# Designing a minibinder against complex I assembly factor 6

The surface covered by this binder was a broad, mostly helical face of NADH dehydrogenase (ubiquinone) complex I assembly factor 6, from Pentapetalae. It was rich in leucine, isoleucine and alanine, with histidines and charged side chains scattered among them.

Target sequence: MKGASNTLRSAFSFCVQQVRTYDYHHYLCLLELPPDMRKAAFALRAFNVETSKAMDVASDPRIGLMRLLWWQEAIDKIYSSKSIDQPVAQALASVISDHKISKGWLKRSVEARINDARRDPNDIPNSISELEKYAEDTVSTLLYTTLQSDGIRSTAADHAASHIGKASGLLLLLRSLPYHASKSRQGSYIPIEVALKHGVFG

Starting binder, 85 residues: MRRRRRRREEKIAEFAARAREALDAASDDTDDSRVRGVFVLPVDYVAPPPEYDDDDDDDPATDRIAAVLFERAEDQLEEFDESFA

Modelled complex:
């Protein structure tokens, strides 16, 4: 069987290459997972690459927002079993078909990025807790969905995922803080100027 | 000035080591090796520092924000460790 099997194999291969290219440290971590966990983990991490990079790869912020809105609609289509001609979405559809992954976690991740993309650069969030919520929405949710893909239903595991996801997300924000345009790396999860306004010059 | 930047990177490295230690201790006490596999992903976060001139200093206001973010991350790491208690 060549058509459907080759298409799905190509979709997962694309996910692996996207994670390897744009999220190399997690690529290495995913190789340590048991083989039966890797497909779901690579699809979920590739989804994170696509959504976290949407604004970065666009020279026009409106195009980046359009890509995020496309993903918001794509999630609805995936859960309605509708066809999508995009390899990460195809890999996700396969993972969602095989595992009970809550739609809400994926939608929270995209909505957090949409809200950040729409934010007036001059708006200052009310507290550091808003950054912590962003960390949960964009990092902890990946752990929640990975736990679900393995059939893990544990309150203790969910609490651990919430906390380490928030911690990891806050460290990513810390690492993205600008210093005189000294940043030469791609991969910020939140625009640098927005992070600086959230408590620096208060 | 170089001390402030190096101290921050030392704290990030210490955080990663503490997170790994917490996960290793939990893995020894549990037969749920699949849960351990999920948490390797965030615990092994050790990113190289941003490429910039070693002689450049961070803005003091940026240092204050970094300190607050790091303190909050430490609070979350403590809660992560306690999730396995």
């Amino acid at each position: 069987m060549k058509g459907a099997s080759n298409t799905l194999r190509s979709a997962f291969s694309f996910c692996v290459q996207q994670v390897r290219t744009y999220d190399y440290h997690h690529y290495l971590c995913l190789l340590e997972l048991p083989p039966d966990m890797r497909k779901a983990a690579f699809a979920l991490r590739a989804f994170n690459v696509e959504t976290s990079k949407a604004m970065d790869v666009a020279s026009d912020p409106r195009i980046g927002l359009m890509r995020l809105l496309w993903w918001q609609e794509a999630i609805d289509k995936i859960y309605s079993s509708k066809s999508i001609d995009q390899p990460v979405a195809q890999a996700l559809a396969s993972v969602i078909s095989d595992h009970k992954i809550s739609k809400g976690w994926l939608k929270r991740s995209v909505e957090a990025r949409i809200n950040d993309a729409r934010r007036d650069p001059n708006d200052i969030p009310n507290s550091i807790s808003e950054l912590e919520k962003y960390a949960e929405d964009t990092v902890s949710t990946l752990l929640y969905t990975t736990l679900q893909s393995d059939g893990i239903r544990s309150t203790a595991a969910d609490h651990a995922a919430s906390h380490i996801g928030k911690a990891s997300g806050l460290l990513l924000l810390l690492r993205s803080l600008p210093y005189h345009a000294s940043k030469s790396r791609q991969g910020s999860y939140i625009p640098i100027e927005v992070a600086l306004k959230h408590g620096v010059f208060g | 000035m170089r001390r402030r930047r190096r101290r921050r990177e030392e704290k990030i490295a210490e955080f990663a080591a503490r997170a790994r230690e917490a996960l290793d201790a939990a893995s020894d006490d549990t037969d749920d090796s699949r849960v351990r596999g999920v948490f390797v992903l965030p615990v092994d976060y050790v990113a190289p520092p941003p490429e910039y001139d070693d002689d450049d200093d961070d803005d003091p206001a940026t240092d204050r924000i970094a300190a607050v973010l790091f303190e909050r991350a430490e609070d979350q790491l403590e809660e992560f460790d306690e999730s396995f208690a």

The binder's first helix lay against target Leu171, Leu174 and Arg175. Its second ran past target Asp36, Leu147 and Ile164, and its third stretched from target Leu177 to Ala160. All structures and changes in binding here were computed, not measured.

A script chose the mutations, all in the binder, and each candidate was built on the best design so far, the incumbent.

## 1. Tyr52Glu + Ala73Ile + Ser83His

When Tyr52Glu + Ala73Ile + Ser83His was introduced, binding was predicted to weaken sharply. Binder Ala73 had nestled against target Ala167, Leu170 and Leu171, whereas isoleucine kept only the leucines. Position 83 traded target Ala160 for His159, and position 52 made no lasting contact either way. Binder Phe15, Val35 and Phe70 also lost contacts. Crowding at 73 was plausible, but the three mutations could not be separated.

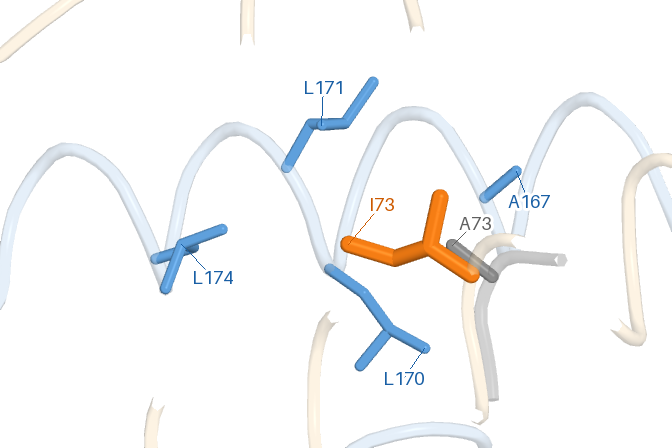
Ala73Ile beside target Ala167, Leu170 and Leu171, with the old side chain gray, the new one orange and target residues blue. The close-ups each come from a single predicted structure, whose polar contacts are dashed; the text counts only contacts that most of the models share.

## 2. Pro49Gln + Thr62Trp + Phe80Val

After Pro49Gln + Thr62Trp + Phe80Val, the modelled binder held on far more loosely. Binder Gln49 grazed target Arg175, and Trp62 added target Ala181 to threonine's contact with Leu177. Val80 touched target His163 but gave up Ala160 and Ile164, which phenylalanine had covered. Losing that hydrophobic cover may have outweighed the additions.

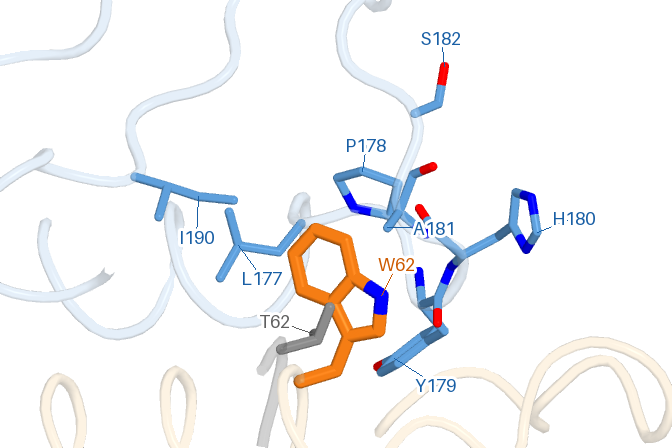
Thr62Trp near target Leu177 and Ala181.

## 3. Phe39Val

Phe39Val made a much looser predicted binder than the incumbent. The ring of binder Phe39 had spanned target Ala157, Ala160, Ala161 and Ile164, while valine reached only Ile164. Alanines leave room on a helix surface, and this spot apparently needed a large side chain to fill it.

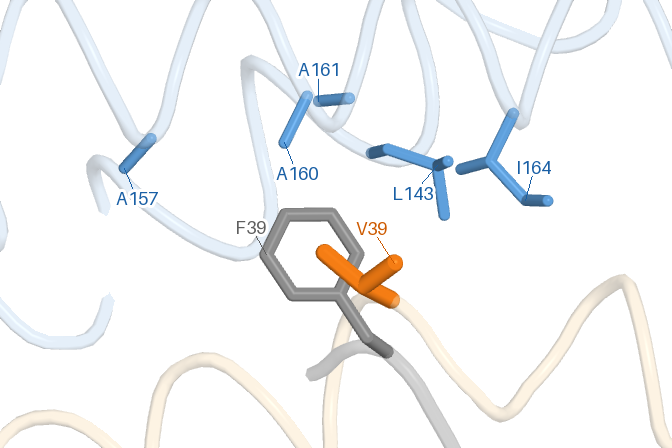
Phe39Val facing target Ala157, Ala160, Ala161 and Ile164.

## 4. Arg34Tyr + Asp57Phe + Arg64Val

With Arg34Tyr + Asp57Phe + Arg64Val in place, binding was expected to weaken. Binder Arg34 had formed salt bridges with target Asp36 and Asp150, but tyrosine rested on target Ile152 instead. Position 57 lost a backbone hydrogen bond to target Tyr179, Val64 settled against target His198 and Val200, and the binder shifted. The new packing seemingly failed to repay the polar losses.

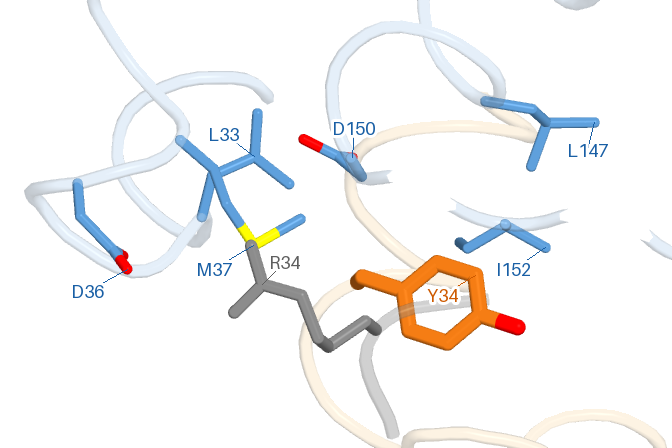
Arg34Tyr near target Asp36, Asp150 and Ile152.

## 5. Arg34Phe

After Arg34Phe alone, predicted binding was far looser. Phenylalanine found target Leu147 and Ile152, but an uncharged ring could not pair with the aspartates. The binder moved again, and its Val35, Val38 and Phe39 each lost packing. This suggested that the salt bridges helped hold the second helix in position.

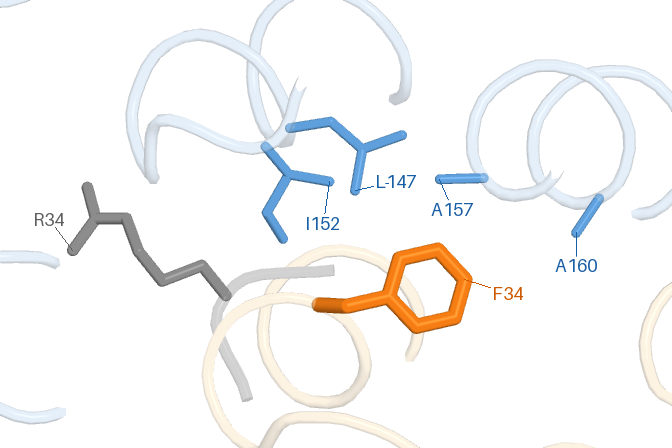
Arg34Phe near target Leu147 and Ile152, with the old binder overlaid on the new pose.

## 6. Pro48Met + Ile65Leu + Ser83His

Pro48Met + Ile65Leu + Ser83His made the binder tighter in the prediction, and this candidate became the incumbent. Binder Met48 kept proline's contact with target His25 and added a backbone hydrogen bond to target Arg175, perhaps helped by the backbone NH that proline lacks. Leu65 stayed on target Leu177 while exchanging Leu196 for Ile192. His83 spread across target His159, Ala160 and His163, where serine had met only Ala160.

No single mutation could claim the gain, especially as Ser83His had also appeared in the first candidate.

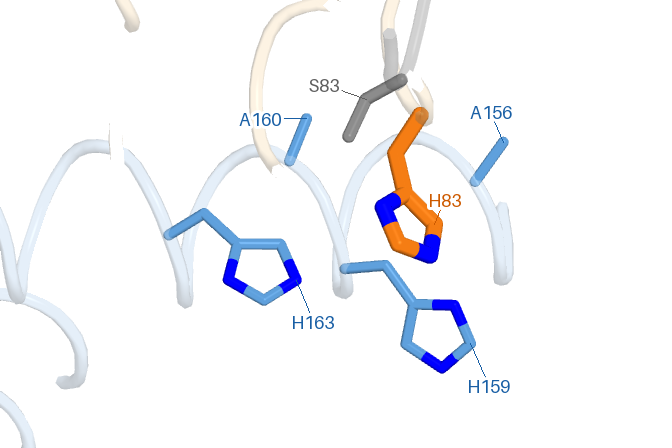
Ser83His alongside target His159, Ala160 and His163.

## 7. Thr62Glu

When Thr62Glu was introduced, predicted binding stayed about the same, so the incumbent remained. Both side chains leaned on target Leu177. Glutamate's methylenes probably supplied similar packing, and its charge found no partner.

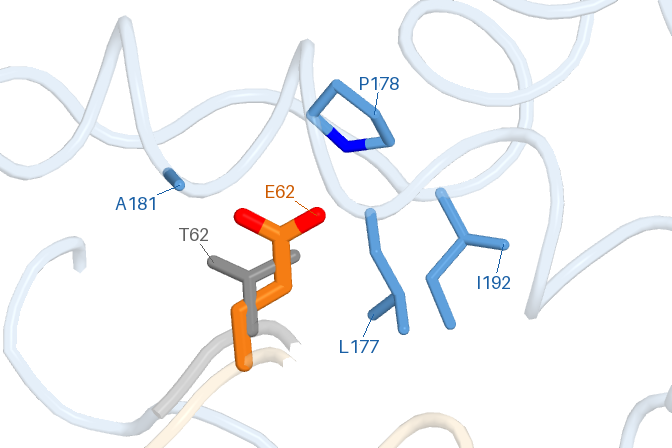
Thr62Glu beside target Leu177 and Ala181.

## 8. Arg64Glu

After Arg64Glu, the binder was expected to bind much as before. Binder Arg64 had no persistent target contact in the incumbent, and glutamate only brushed target His198. Reversing a charge so far toward the periphery appeared to matter little.

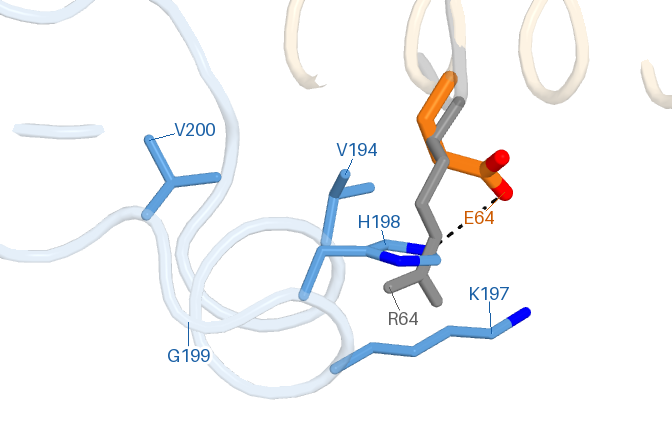
Arg64Glu near target Lys197, His198 and Val200.

## 9. Arg34Tyr

Arg34Tyr, this time alone, made a far looser binder in the model. Tyrosine lay against target Met37, Leu147 and Ile152, but the salt bridges to target Asp36 and Asp150 disappeared. Binder Arg5 and Ile12 also lost contacts. As with phenylalanine, aromatic packing seemed a poor substitute for positive charge.

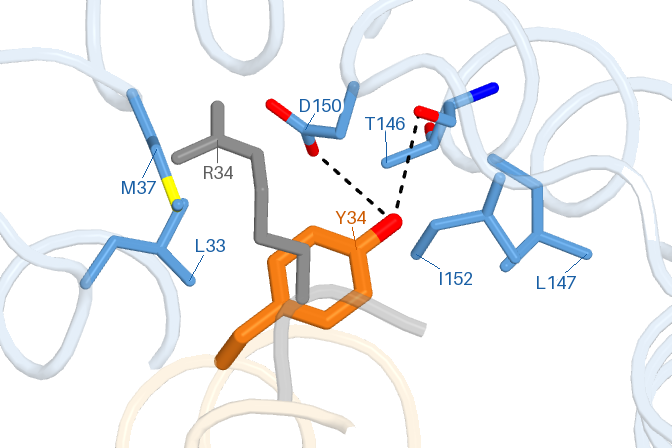
Arg34Tyr among target Met37, Leu147, Asp150 and Ile152, with the old binder overlaid on the new pose.

## 10. Arg72Val

With Arg72Val introduced, binding was predicted to fall steeply. In the incumbent, binder Arg72 lay along target Ile128 and formed a salt bridge with target Glu132. The candidate could not be placed reliably, so its contacts were unknown. Valine lacks both the reach and the charge of arginine, which plausibly explained the loss.

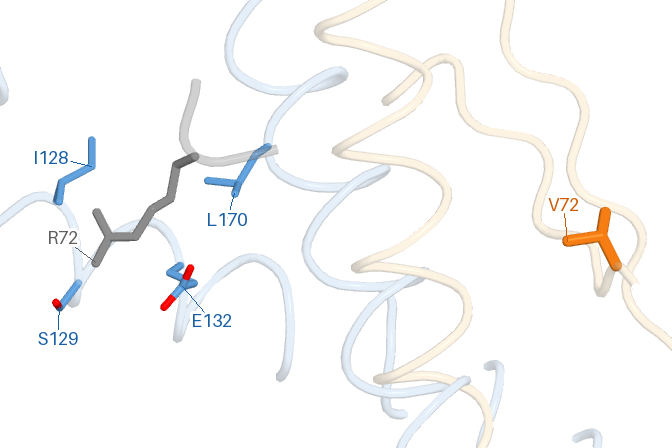
Arg72Val near target Ile128 and Glu132, with the variant overlaid on the earlier design's pose.

## 11. Gly37Ala

After Gly37Ala, predicted binding was tighter, and the mutation joined the incumbent. Binder Gly37 had skimmed target Leu33, and alanine skimmed both Leu33 and Pro34. Such faint contacts hardly explained the gain. Alanine favors helices more than glycine does, so it may have steadied the second helix between binder Arg34 and Phe39.

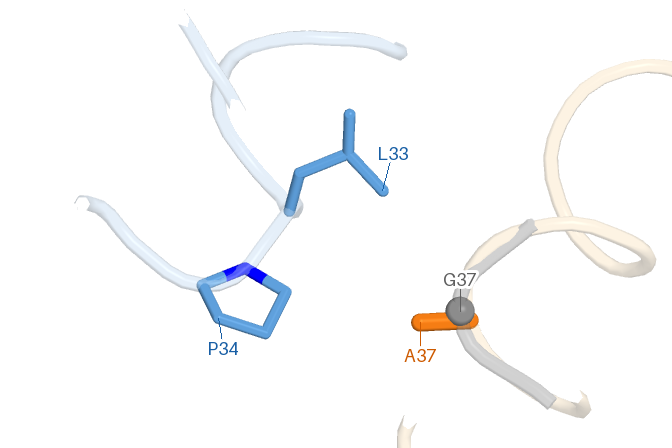
Gly37Ala next to target Leu33 and Pro34.

## 12. Phe15Val + Asp53Phe + Thr62Glu

Phe15Val + Asp53Phe + Thr62Glu left the modelled binder neither tighter nor looser, and was not kept. Position 15 let go of target Ala167 and Leu171, position 62 left target Leu177, and position 53 stayed clear of the target. Binder Arg8 and Ile12 lost packing too, hinting that the first helix contributed less than its contacts implied.

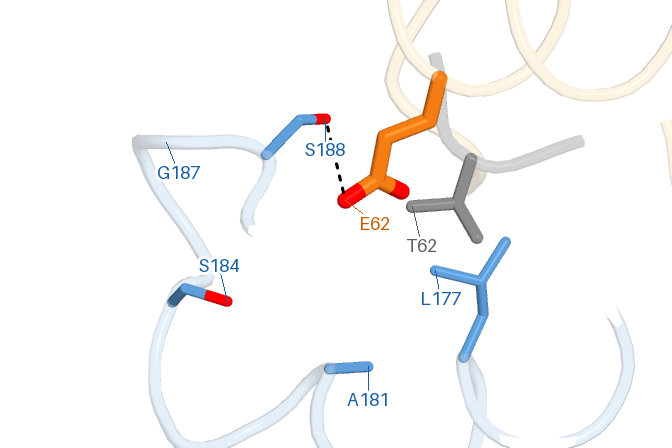
Thr62Glu near target Leu177, Ala181 and Ser184.

## 13. Gln76Glu

When Gln76Glu was introduced, computed binding held roughly steady. Like glutamine, the binder's glutamate hydrogen-bonded to target His163 and rested against target Lys166 and Ala167. Their similar shape and shared ability to accept a hydrogen bond probably made them interchangeable.

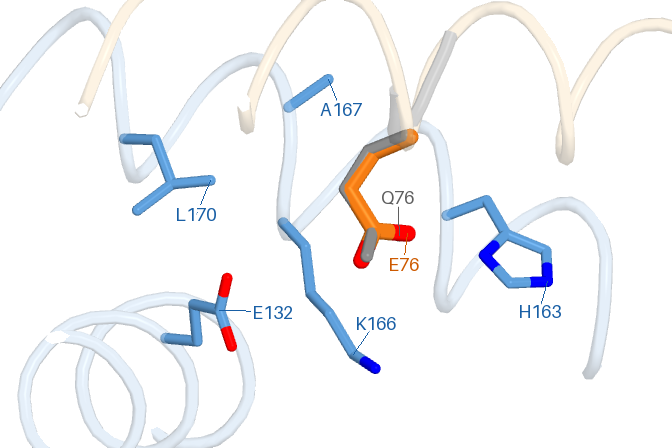
Gln76Glu beside target His163, Lys166 and Ala167.

## 14. Phe15Leu + Gln76Asn + Phe84Ala

After Phe15Leu + Gln76Asn + Phe84Ala, the binder was predicted to bind more loosely. Binder Leu15 kept target Leu171 but lost Ala167. Asn76 retained the hydrogen bond to target His163 and added one to Glu132. Ala84 no longer reached target Ala160, and binder Phe39 slipped off target Ile164. Since valine had been tolerated at 15, suspicion fell on the missing ring at 84, although it was never tested alone.

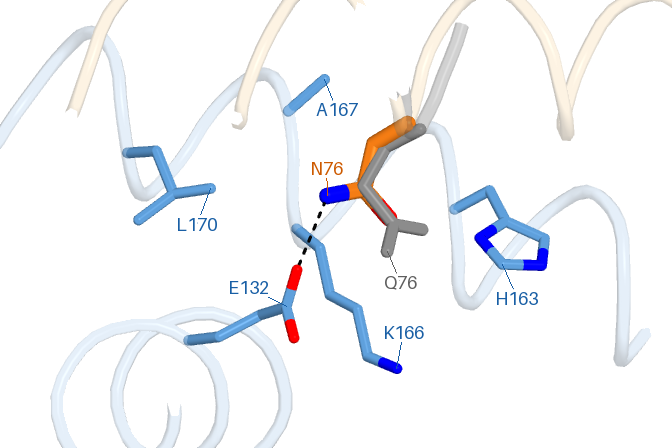
Gln76Asn among target Glu132, His163 and Lys166.

## 15. Ala73Ile

Ala73Ile by itself made a looser predicted binder than the incumbent. As in the first candidate, isoleucine kept target Leu170 and Leu171 but lost Ala167, and binder Phe70 came away from target Leu171. The helices seemed to meet too closely here for a bulky, branched side chain.

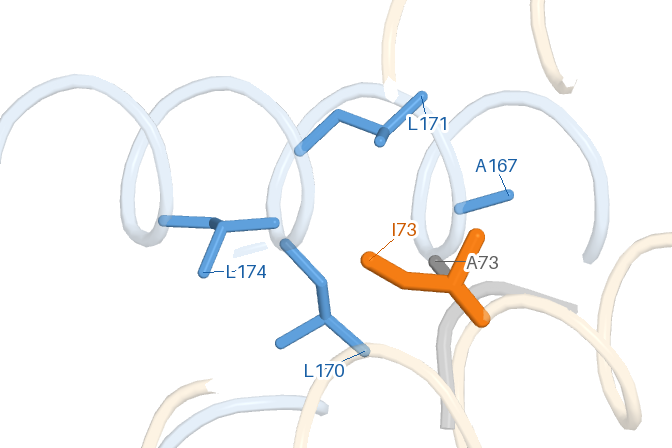
Ala73Ile facing target Ala167, Leu170 and Leu171.

## 16. Val35Arg + Glu79Trp + Phe80Met

With Val35Arg + Glu79Trp + Phe80Met introduced, binding was expected to weaken greatly. Binder Val35 had touched target Ile152, Glu79 had met target His163, and Phe80 had covered target Ala160 and Ile164. No dependable structure of the complex emerged. A charge at a hydrophobic site, added bulk or the lost ring could each have been responsible.

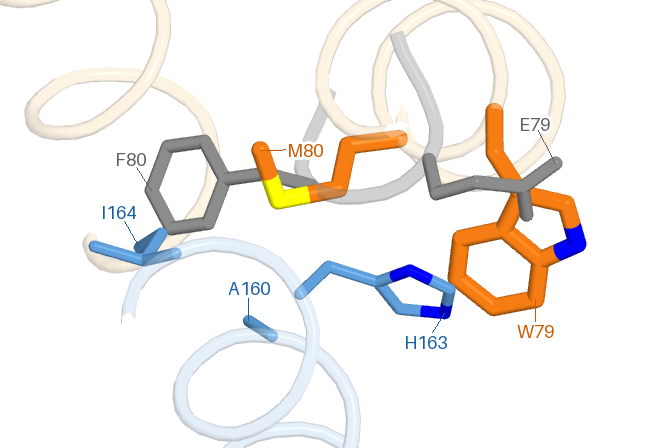
Phe80Met and Glu79Trp near target Ala160, His163 and Ile164.

## 17. Leu41Ala + Asp53Phe + Gln76Asn

After Leu41Ala + Asp53Phe + Gln76Asn, predicted binding was about as before. Binder Ala41 kept target Cys29 but released Leu30 and Leu33, while Phe53 again stayed off the target. Asn76 once more hydrogen-bonded to target Glu132 and His163. Either the lost packing mattered little or gains elsewhere offset it.

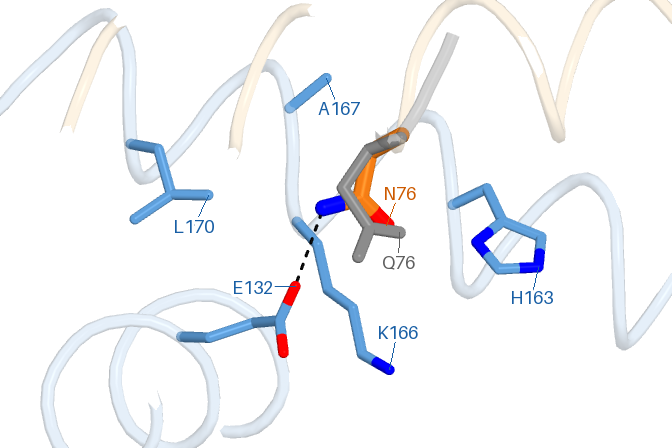
Gln76Asn near target Glu132, His163 and Ala167.

## 18. Val46Lys + Ala61Leu + Phe80Tyr

Val46Lys + Ala61Leu + Phe80Tyr made a far looser binder in the prediction. Binder Val46 had sat against target Ser168, Leu171 and Leu172, with a backbone hydrogen bond to Arg175, while Ala61 had no lasting contact. The candidate's position on the target was too uncertain to interpret. Lysine among leucines, or tyrosine's hydroxyl where Phe80 had met target Ala160 and Ile164, may have been costly to bury.

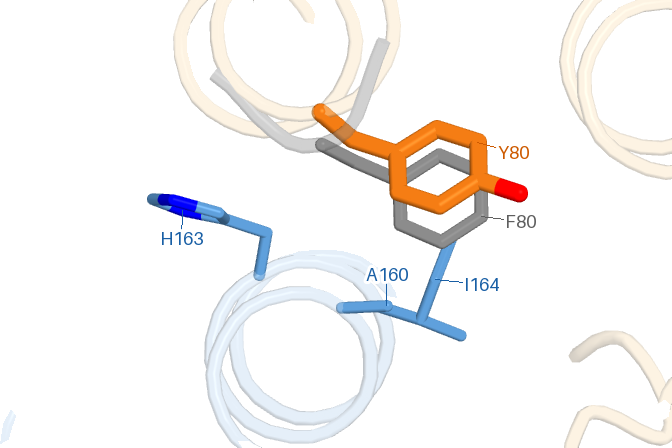
Phe80Tyr near target Ala160, His163 and Ile164.

## What this target wants from a binder

The best design carried Gly37Ala + Pro48Met + Ile65Leu + Ser83His. It was predicted to bind far better than the start, with a confidently modelled interface.

Final binder: MRRRRRRREEKIAEFAARAREALDAASDDTDDSRVRAVFVLPVDYVAMPPEYDDDDDDDPATDRLAAVLFERAEDQLEEFDEHFA

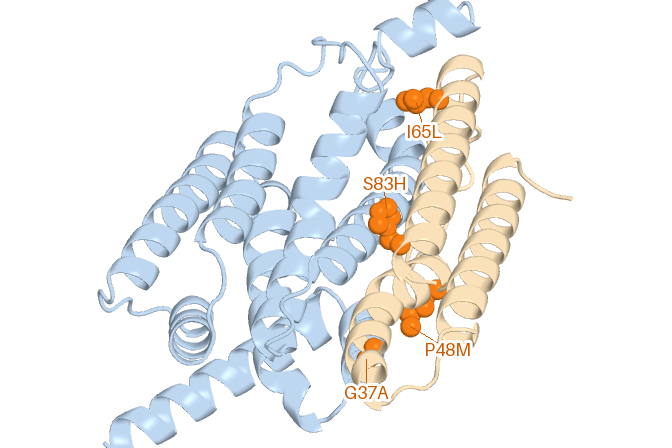
The final complex, with the target pale blue, the binder pale orange and side chains that differ from the start as orange spheres.

The predictions favored an interface carried by the binder's second and third helices. Single mutations supported arginine at 34 for target Asp36 and Asp150, and arginine at 72 for target Glu132. They also supported a large hydrophobic ring at 39 over the alanines beside target Ile164, a small residue at 73 against target Ala167, and alanine over glycine at 37.

Evidence from combined mutations was less direct. It favored binder Met48, Leu65 and His83 as a set, and keeping Val35, Val46, Phe80 and Phe84 on their hydrophobic patches. Every candidate that replaced Phe80 fared far worse in the predictions, though always with other mutations present. Binder positions 15, 41, 53, 62 and 64 looked more forgiving, and 76 accepted several polar side chains that kept the hydrogen bond to target His163.

Above all, the predictions argued against trading those arginines for uncharged packing, shrinking Phe39 or adding bulk at 73.